# Editing an antibody Fv against a Vibrio YiiD C-terminal domain-containing protein

The target is a YiiD C-terminal domain-containing protein from Vibrio.

Target sequence: MNTEMHDHFPATKLLGFSCLKKNNSIYIDIPIEKNCNHNGSLFGGSSSMASITSGWIALNEVLKTHFKDTDYNIVIQKNEVIYTKPIYSDCQSITAINARSEIDKLVKSLHRFKKARITASSDIKENGITKCKSLSTYVVLLK

Starting Fv, numbered sequentially along each chain: VH: EVKLLESGGGLVKPGGSLKLSCTASGIKIRKYIMSWVRQIPEKRLEWVASILVNGRKVYPDSVAGRFTISRDNVRNILYLQMSSLRSEDTALYYCARGHGFGYWGQGTLVTVSS VL: DIVMTQAAFSNPVTLGTSASISCRSTKSVEPNDYDNDIYWYLQKPGQSPQLLIYQNDYLASGVPNRFSSSGSGTDFTLRISRVEAEDVGVYYCAQYYNFKWTFGGGTKLEIK

Modelled complex:
Amino acid sequence: MNTEMHDHFPATKLLGFSCLKKNNSIYIDIPIEKNCNHNGSLFGGSSSMASITSGWIALNEVLKTHFKDTDYNIVIQKNEVIYTKPIYSDCQSITAINARSEIDKLVKSLHRFKKARITASSDIKENGITKCKSLSTYVVLLK
Amino acid sequence: EVKLLESGGGLVKPGGSLKLSCTASGIKIRKYIMSWVRQIPEKRLEWVASILVNGRKVYPDSVAGRFTISRDNVRNILYLQMSSLRSEDTALYYCARGHGFGYWGQGTLVTVSS
Amino acid sequence: DIVMTQAAFSNPVTLGTSASISCRSTKSVEPNDYDNDIYWYLQKPGQSPQLLIYQNDYLASGVPNRFSSSGSGTDFTLRISRVEAEDVGVYYCAQYYNFKWTFGGGTKLEIK
């Protein structure tokens, strides 16, 4: 999973991201020392990149099982981020895989129209406390 | 377990210099904001220096230009170089880890007196 | 410059009852301020300070939930429910704003 993430998104390697799947969610660990801003807290751009990347991975894990022999493309359309408190240490972006009903709708739309949209929700947590929330909307294009 | 141990305090005359050390164990100081906070015995706490994760150094006006915080991330040691010392710099100097000073050492006493 | 004010002593409290410690700042903390926050510390006799509350209302690791904080604007309160003998010490508030830390003068909590 880490090698695939870094191959698709080389910037994630430079920022020191690591990822794993746990409890039906994608976790991206964000090391603060590579992702700090002028104030010594987490850079907002790193929050956005981590949430977009974890959402992409969560979606790709679903699409791999439904479209093994078909090429598809996942592109980000919209990312909205709310920063409620600064993060001063290592943190995690956590994206739950979408509910089965939403996945079923996605797959049906891809078979019928070769195109679909889906939104993923991410939390960025420091020591178990959510300090940033995001929504990422992806467009999937089936070849 | 996180442990911070300060050293290098002592008696110094006004105008003198002193370098404090803080040896950290149980954590890597490069991952945290590290700070020095001083305490006039049984009274006021005063923040005197921080080094941010990105290496930026921040000081209050009371010590700016006289004190320099630095760190050795390999040896896991935080430093405070103090110069042009004044009697009002007399205090117990604590090393503290993290934004919000989540962990404190036991302190090292600096006395500035004629 | 920010000035934080605390009374030097609280009223002595009976074990098992509640205590409140007040702190006032010359720099207002508004709802949803991003990086303007209040912190609380306990210094037990003969010990270094320990963090109790960070970023207004989060409990530090290992701090029991009988500690809580409240307040906005210029007035802030630390509340201790069911005071225990180990809660004796001096309580400090602090404010972080614009790269600088300012501590209050400390309030001594005493048991009757």

All structures and binding effects here are computed predictions, not measurements.

## Step 1: Heavy-chain I33T

Computationally, the binder carrying heavy-chain I33T compares favorably with the starting design. In CDR-H1, I33 rests against target Y88, whereas the smaller, more polar threonine has no lasting target contact. Heavy-chain N54 also leaves target C36, and light-chain D33 loses a backbone hydrogen bond to target K85. These losses do not explain the gain. The edit is kept, and this design becomes the parent, the one that further edits build on.

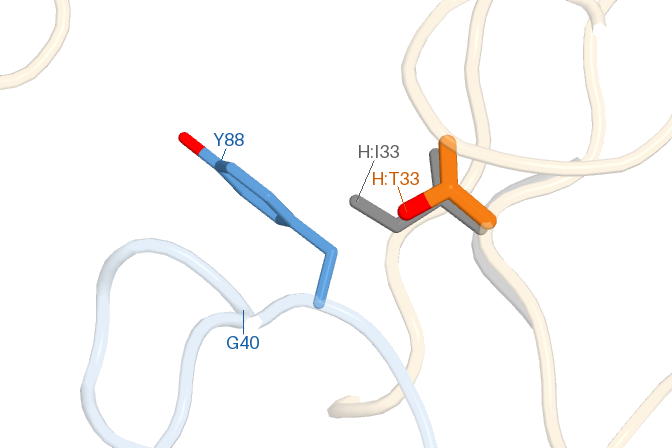
Heavy-chain I33T near target G40 and Y88, with the old side chain gray, the new one orange and target residues blue. These views use one predicted model apiece and draw its polar contacts as dashes; the discussion ignores those that don't recur across predictions.

## Step 2: Light-chain N98G

Light-chain N98G has no expected effect on affinity. Neither asparagine nor glycine at this CDR-L3 position holds a target contact, which may be why the side chain is dispensable. Heavy-chain L52 now meets target N39, but the parent stays.

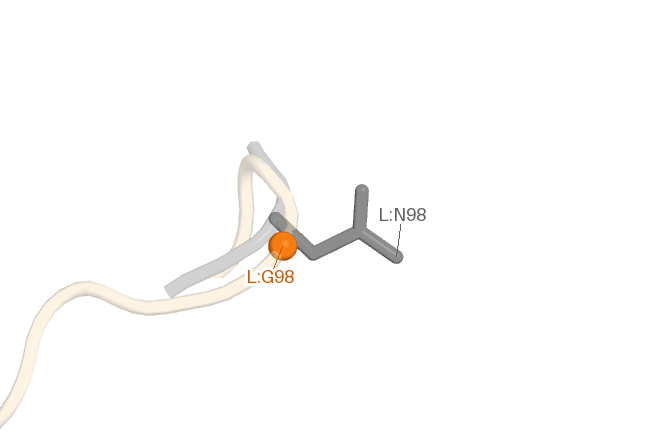
Light-chain N98G, with no target residue close enough to draw.

## Step 3: Heavy-chain V53G + N54R

With heavy-chain V53G + N54R, predicted binding gets far worse. In the parent's CDR-H2, V53 lies against target I32 and E33, while N54 hydrogen-bonds to the backbone of target N37 and H38. The variant cannot be placed reliably on the target, so its contacts are unknown. Glycine removes a hydrophobic side chain and arginine adds length and charge, but this step cannot divide the blame. Both edits are dropped.

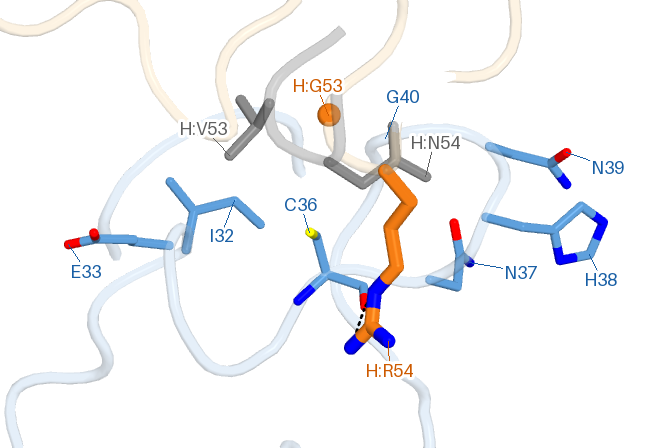
Heavy-chain V53G + N54R beside target I32, E33 and the C36 to G40 loop.

## Step 4: Light-chain D35I

The binder carrying light-chain D35I is computed to bind comparably to the parent. This CDR-L1 aspartate touches target P86 and hydrogen-bonds to target Y88, and isoleucine does neither. A new backbone hydrogen bond from light-chain Q55 to target K85 may offset the loss. The parent is retained.

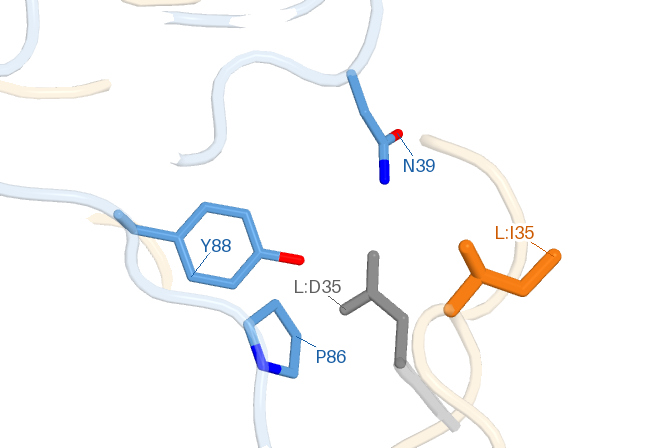
Light-chain D35I near target N39, P86 and Y88.

## Step 5: Heavy-chain N54S

No effect on affinity is expected from heavy-chain N54S. Serine gives up asparagine's hydrogen bonds to the backbone of target N37 and H38 but sits against H38, and heavy-chain L52 reaches target N39. Those hydrogen bonds seem replaceable when the substitute is small and polar. The parent keeps N54.

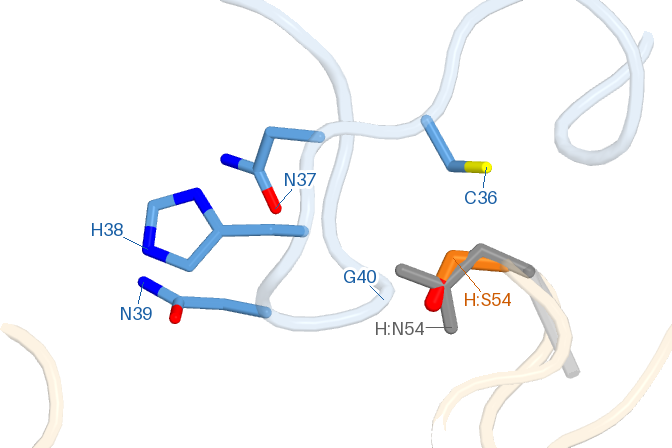
Heavy-chain N54S beside target C36, N37, H38, N39 and G40.

## Step 6: Heavy-chain R30S + light-chain D57S

For heavy-chain R30S + light-chain D57S, modelled binding stays about where it was. In CDR-H1, R30 forms a salt bridge with target E33, which serine only grazes. Light-chain position 57, in CDR-L2, has no stable target contact before or after. The salt bridge may be worth little, as is common when water competes for the charges. Neither edit is kept.

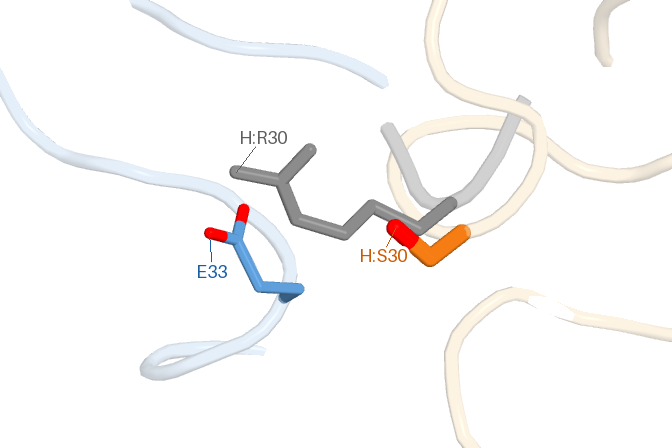
Heavy-chain R30S near target E33.

## Step 7: Heavy-chain K31I + H99Y

Computationally, heavy-chain K31I + H99Y binds far less favorably than the parent. K31 in CDR-H1 forms salt bridges with target E33 and D90, and H99 in CDR-H3 leans on target Y88. No trustworthy binding arrangement emerges for the variant. Isoleucine may suit the acidic patch poorly, or tyrosine may crowd target Y88, but the effects cannot be separated. The pair is discarded.

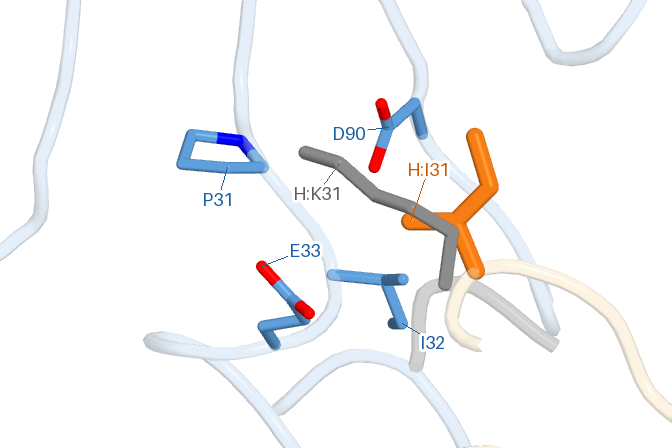
Heavy-chain K31I near target P31, I32, E33 and D90.

## Step 8: Light-chain D33Q + F99T

The predicted effect of light-chain D33Q + F99T on affinity is beneficial. In CDR-L1, D33 only brushes target K85, and glutamine makes no persistent contact. In CDR-L3, threonine touches target N39 just as phenylalanine does.

Elsewhere, heavy-chain L52 gains target N39 and heavy-chain V53 gains target C36 and G40, while light-chain Y34 leaves target K85. A smaller, polar residue at light-chain 99 may let this target loop settle closer to the heavy chain, although neither edit is tested alone. Both enter the new parent.

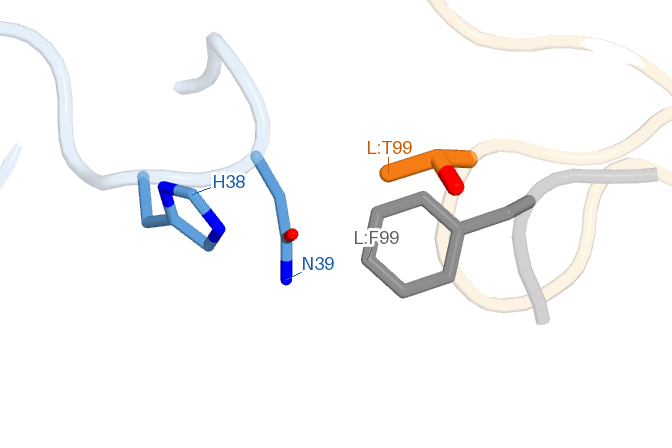
Light-chain F99T beside target H38 and N39.

## Step 9: Heavy-chain R56P + light-chain D57N

When it comes to heavy-chain R56P + light-chain D57N, predicted binding gets worse. R56 in CDR-H2 lies along target H38 and hydrogen-bonds to its backbone, its side chain and target N39. Proline cannot donate hydrogen bonds and hardly reaches H38, and heavy-chain N54 loses its bond to that backbone too.

In this parent, light-chain D57 forms a salt bridge with target K85, which neutral asparagine loses. Either edit could account for the decline, and neither is kept.

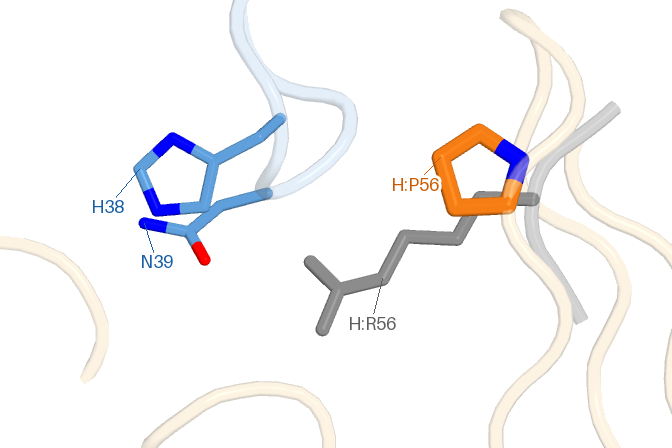
Heavy-chain R56P beside target H38 and N39.

## Step 10: Heavy-chain N54R

In the model, heavy-chain N54R alone binds unfavorably compared with the parent. Arginine keeps contact with target C36 but loses the hydrogen bonds to the backbone of target N37 and H38, and heavy-chain V53 slips off target G40. Since serine loses those bonds harmlessly in step 5, arginine's bulk or charge is the likelier problem. N54 stays.

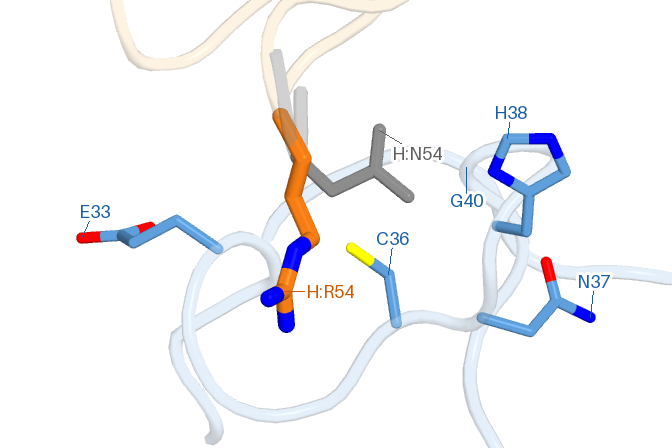
Heavy-chain N54R among target E33, C36, N37, H38 and G40.

## Step 11: Light-chain N98G

Light-chain N98G, now made in the current parent, again has no expected effect on affinity. This time N98 hydrogen-bonds to target N39. Glycine loses that bond, and light-chain Y96 loses contact with target Y88. Apparently neither interaction is essential here. The parent is unchanged.

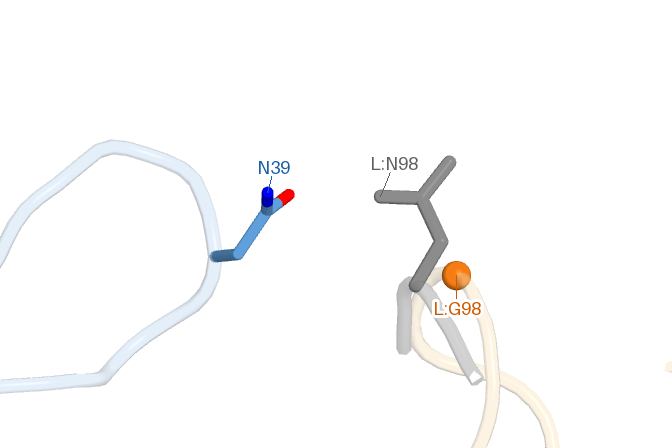
Light-chain N98G near target N39.

## Step 12: Heavy-chain V58W + light-chain E30G

With heavy-chain V58W + light-chain E30G, predicted binding gets better. V58 in CDR-H2 has no regular target partner, but tryptophan reaches target H38, resting against it and hydrogen-bonding to its backbone. An indole suits such a site, offering both a broad face and an NH donor. Light-chain position 30, in CDR-L1, stays off the target.

Heavy-chain N54 now touches target E33, light-chain Q33 touches target K85, and light-chain D37 hydrogen-bonds to target Y88. Meanwhile, heavy-chain R30 and K31 lose their salt bridges to target E33, and K31 its bridge to target D90. Tryptophan offers the more visible explanation, but the glycine may contribute. Both edits are carried forward.

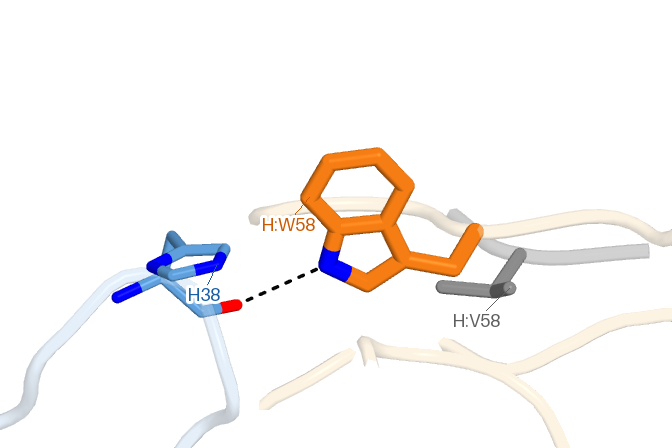
Heavy-chain V58W beside target H38.

## Step 13: Light-chain D37W

Computationally, the binder carrying light-chain D37W binds less well than the parent. This CDR-L1 aspartate touches and hydrogen-bonds to target Y88, whereas tryptophan lies against target K85 and P86. Light-chain Y34 loses its hydrogen bond to target S41, light-chain Q33 leaves target K85, and heavy-chain N54 leaves target E33. The large ring probably displaces its neighbors while giving up a useful hydrogen-bond acceptor. The edit is dropped.

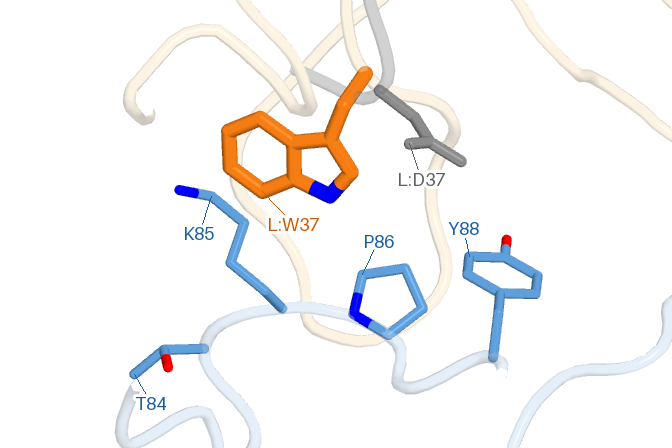
Light-chain D37W near target T84, K85, P86 and Y88.

## Step 14: Light-chain Y58K

The predicted effect of light-chain Y58K on affinity is strongly detrimental. In CDR-L2, Y58 spans target K85 and I129, while lysine touches only K85. Light-chain Q33 loses target Y83 and K85, and light-chain Y34 gains target Y83 but loses its bond to target S41. Removing the ring and setting a positive charge beside a target lysine plausibly both hurt. Y58 is retained.

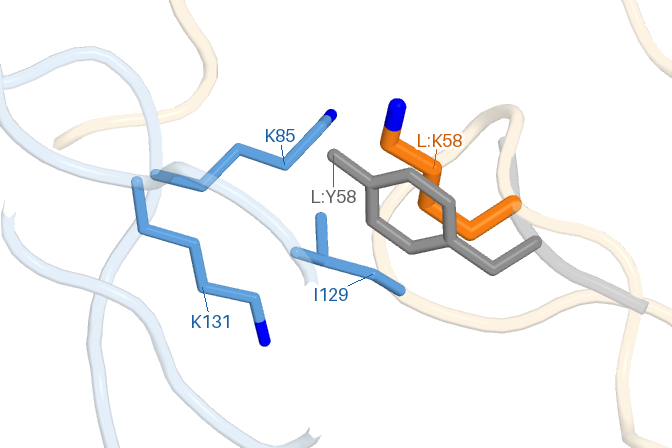
Light-chain Y58K near target K85, I129 and K131.

## Step 15: Light-chain Y58Q

For light-chain Y58Q, modelled binding gets worse. Glutamine keeps target I129 but loses target K85. Heavy-chain R56 gains contact with target H38, and heavy-chain N54 leaves target E33. Neither replacement spans both of tyrosine's partners, which suggests that the ring's breadth matters. Glutamine's lack of charge may explain its smaller penalty. The parent stands.

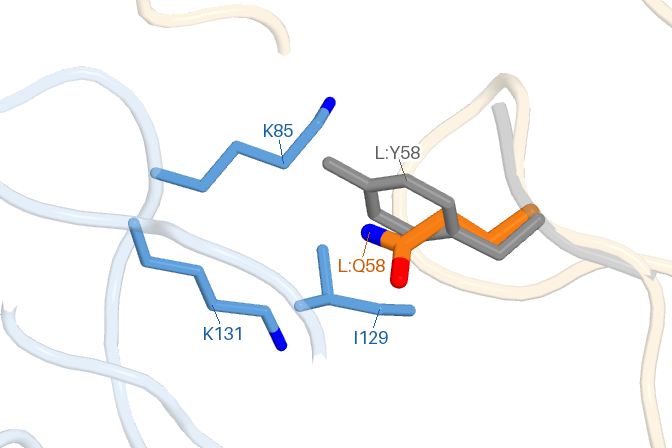
Light-chain Y58Q near target K85, I129 and K131.

## Step 16: Light-chain Y34W + D37Y

The binder carrying light-chain Y34W + D37Y is predicted to bind less favorably than the parent. In CDR-L1, Y34 hydrogen-bonds to target N37 and S41 and rests on target P86. Tryptophan lacks the hydroxyl and only skims target Y83, P86 and Y88.

Tyrosine at light-chain 37 abandons target Y88 for K85, P86 and a hydrogen bond to the T84 backbone, while light-chain Q33 loses target K85. This shift echoes step 13, though either edit could be responsible for the outcome. Both are dropped.

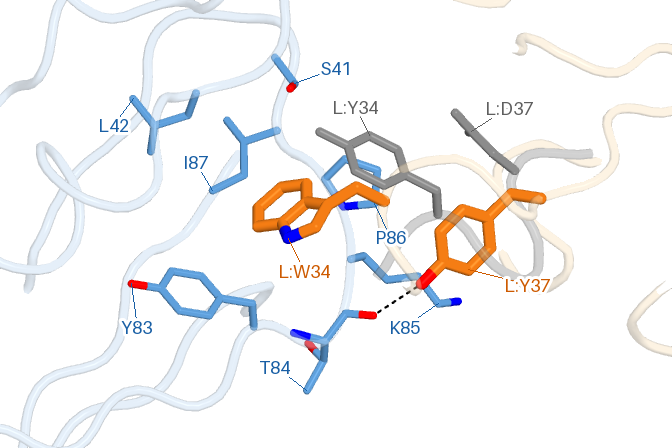
Light-chain Y34W + D37Y near target S41 and the Y83 to I87 stretch.

## The resulting design

The best design comes from step 12 and carries heavy-chain I33T + V58W and light-chain E30G + D33Q + F99T. Its predicted binding is far better than the starting design's, and its interface is modelled with confidence.

Final sequence: VH: EVKLLESGGGLVKPGGSLKLSCTASGIKIRKYTMSWVRQIPEKRLEWVASILVNGRKWYPDSVAGRFTISRDNVRNILYLQMSSLRSEDTALYYCARGHGFGYWGQGTLVTVSS VL: DIVMTQAAFSNPVTLGTSASISCRSTKSVGPNQYDNDIYWYLQKPGQSPQLLIYQNDYLASGVPNRFSSSGSGTDFTLRISRVEAEDVGVYYCAQYYNTKWTFGGGTKLEIK

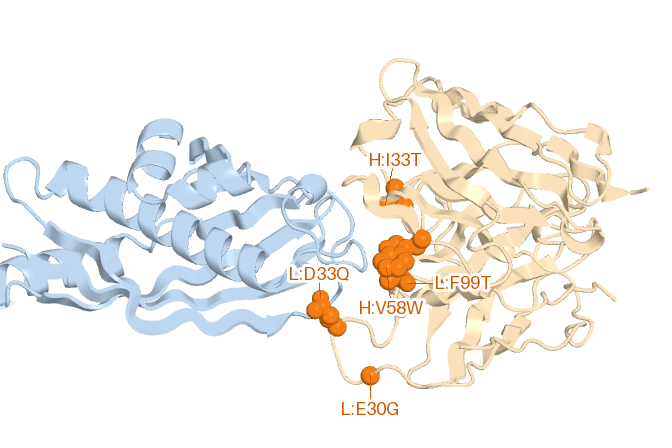
The whole final complex, with the target pale blue, the binder pale orange and side chains that differ from the start as orange spheres.

## What this target wants from a binder

The predictions favor a binder that engages two target loops. On the C36 to S41 loop, they favor side chains that combine close contact with hydrogen bonding: heavy-chain W58 at target H38, light-chain Y96 and T99 at target N39, and light-chain Y34 at target N37 and S41. The support for W58 and T99 comes from paired edits. Nearby, heavy-chain V53 supplies a hydrophobic contact at target I32 and E33, and heavy-chain 54 suits a compact polar residue, asparagine or serine, over arginine.

Around target K85 to Y88, the predictions favor tyrosine at light-chain 58, spanning target K85 and I129, and a small acceptor such as aspartate at light-chain 37, facing target Y88. Heavy-chain H99 also meets Y88, while light-chain Q33, Q55 and D57 surround K85, with Q55 reaching target K131.

They disfavor lysine or glutamine at light-chain 58 and bulky aromatics at light-chain 37. Heavy-chain V53G, R56P, K31I and H99Y and light-chain Y34W and D57N deserve caution, though each is tried only in a pair. Salt bridges to target E33 and D90 appear optional, since the best design does without them.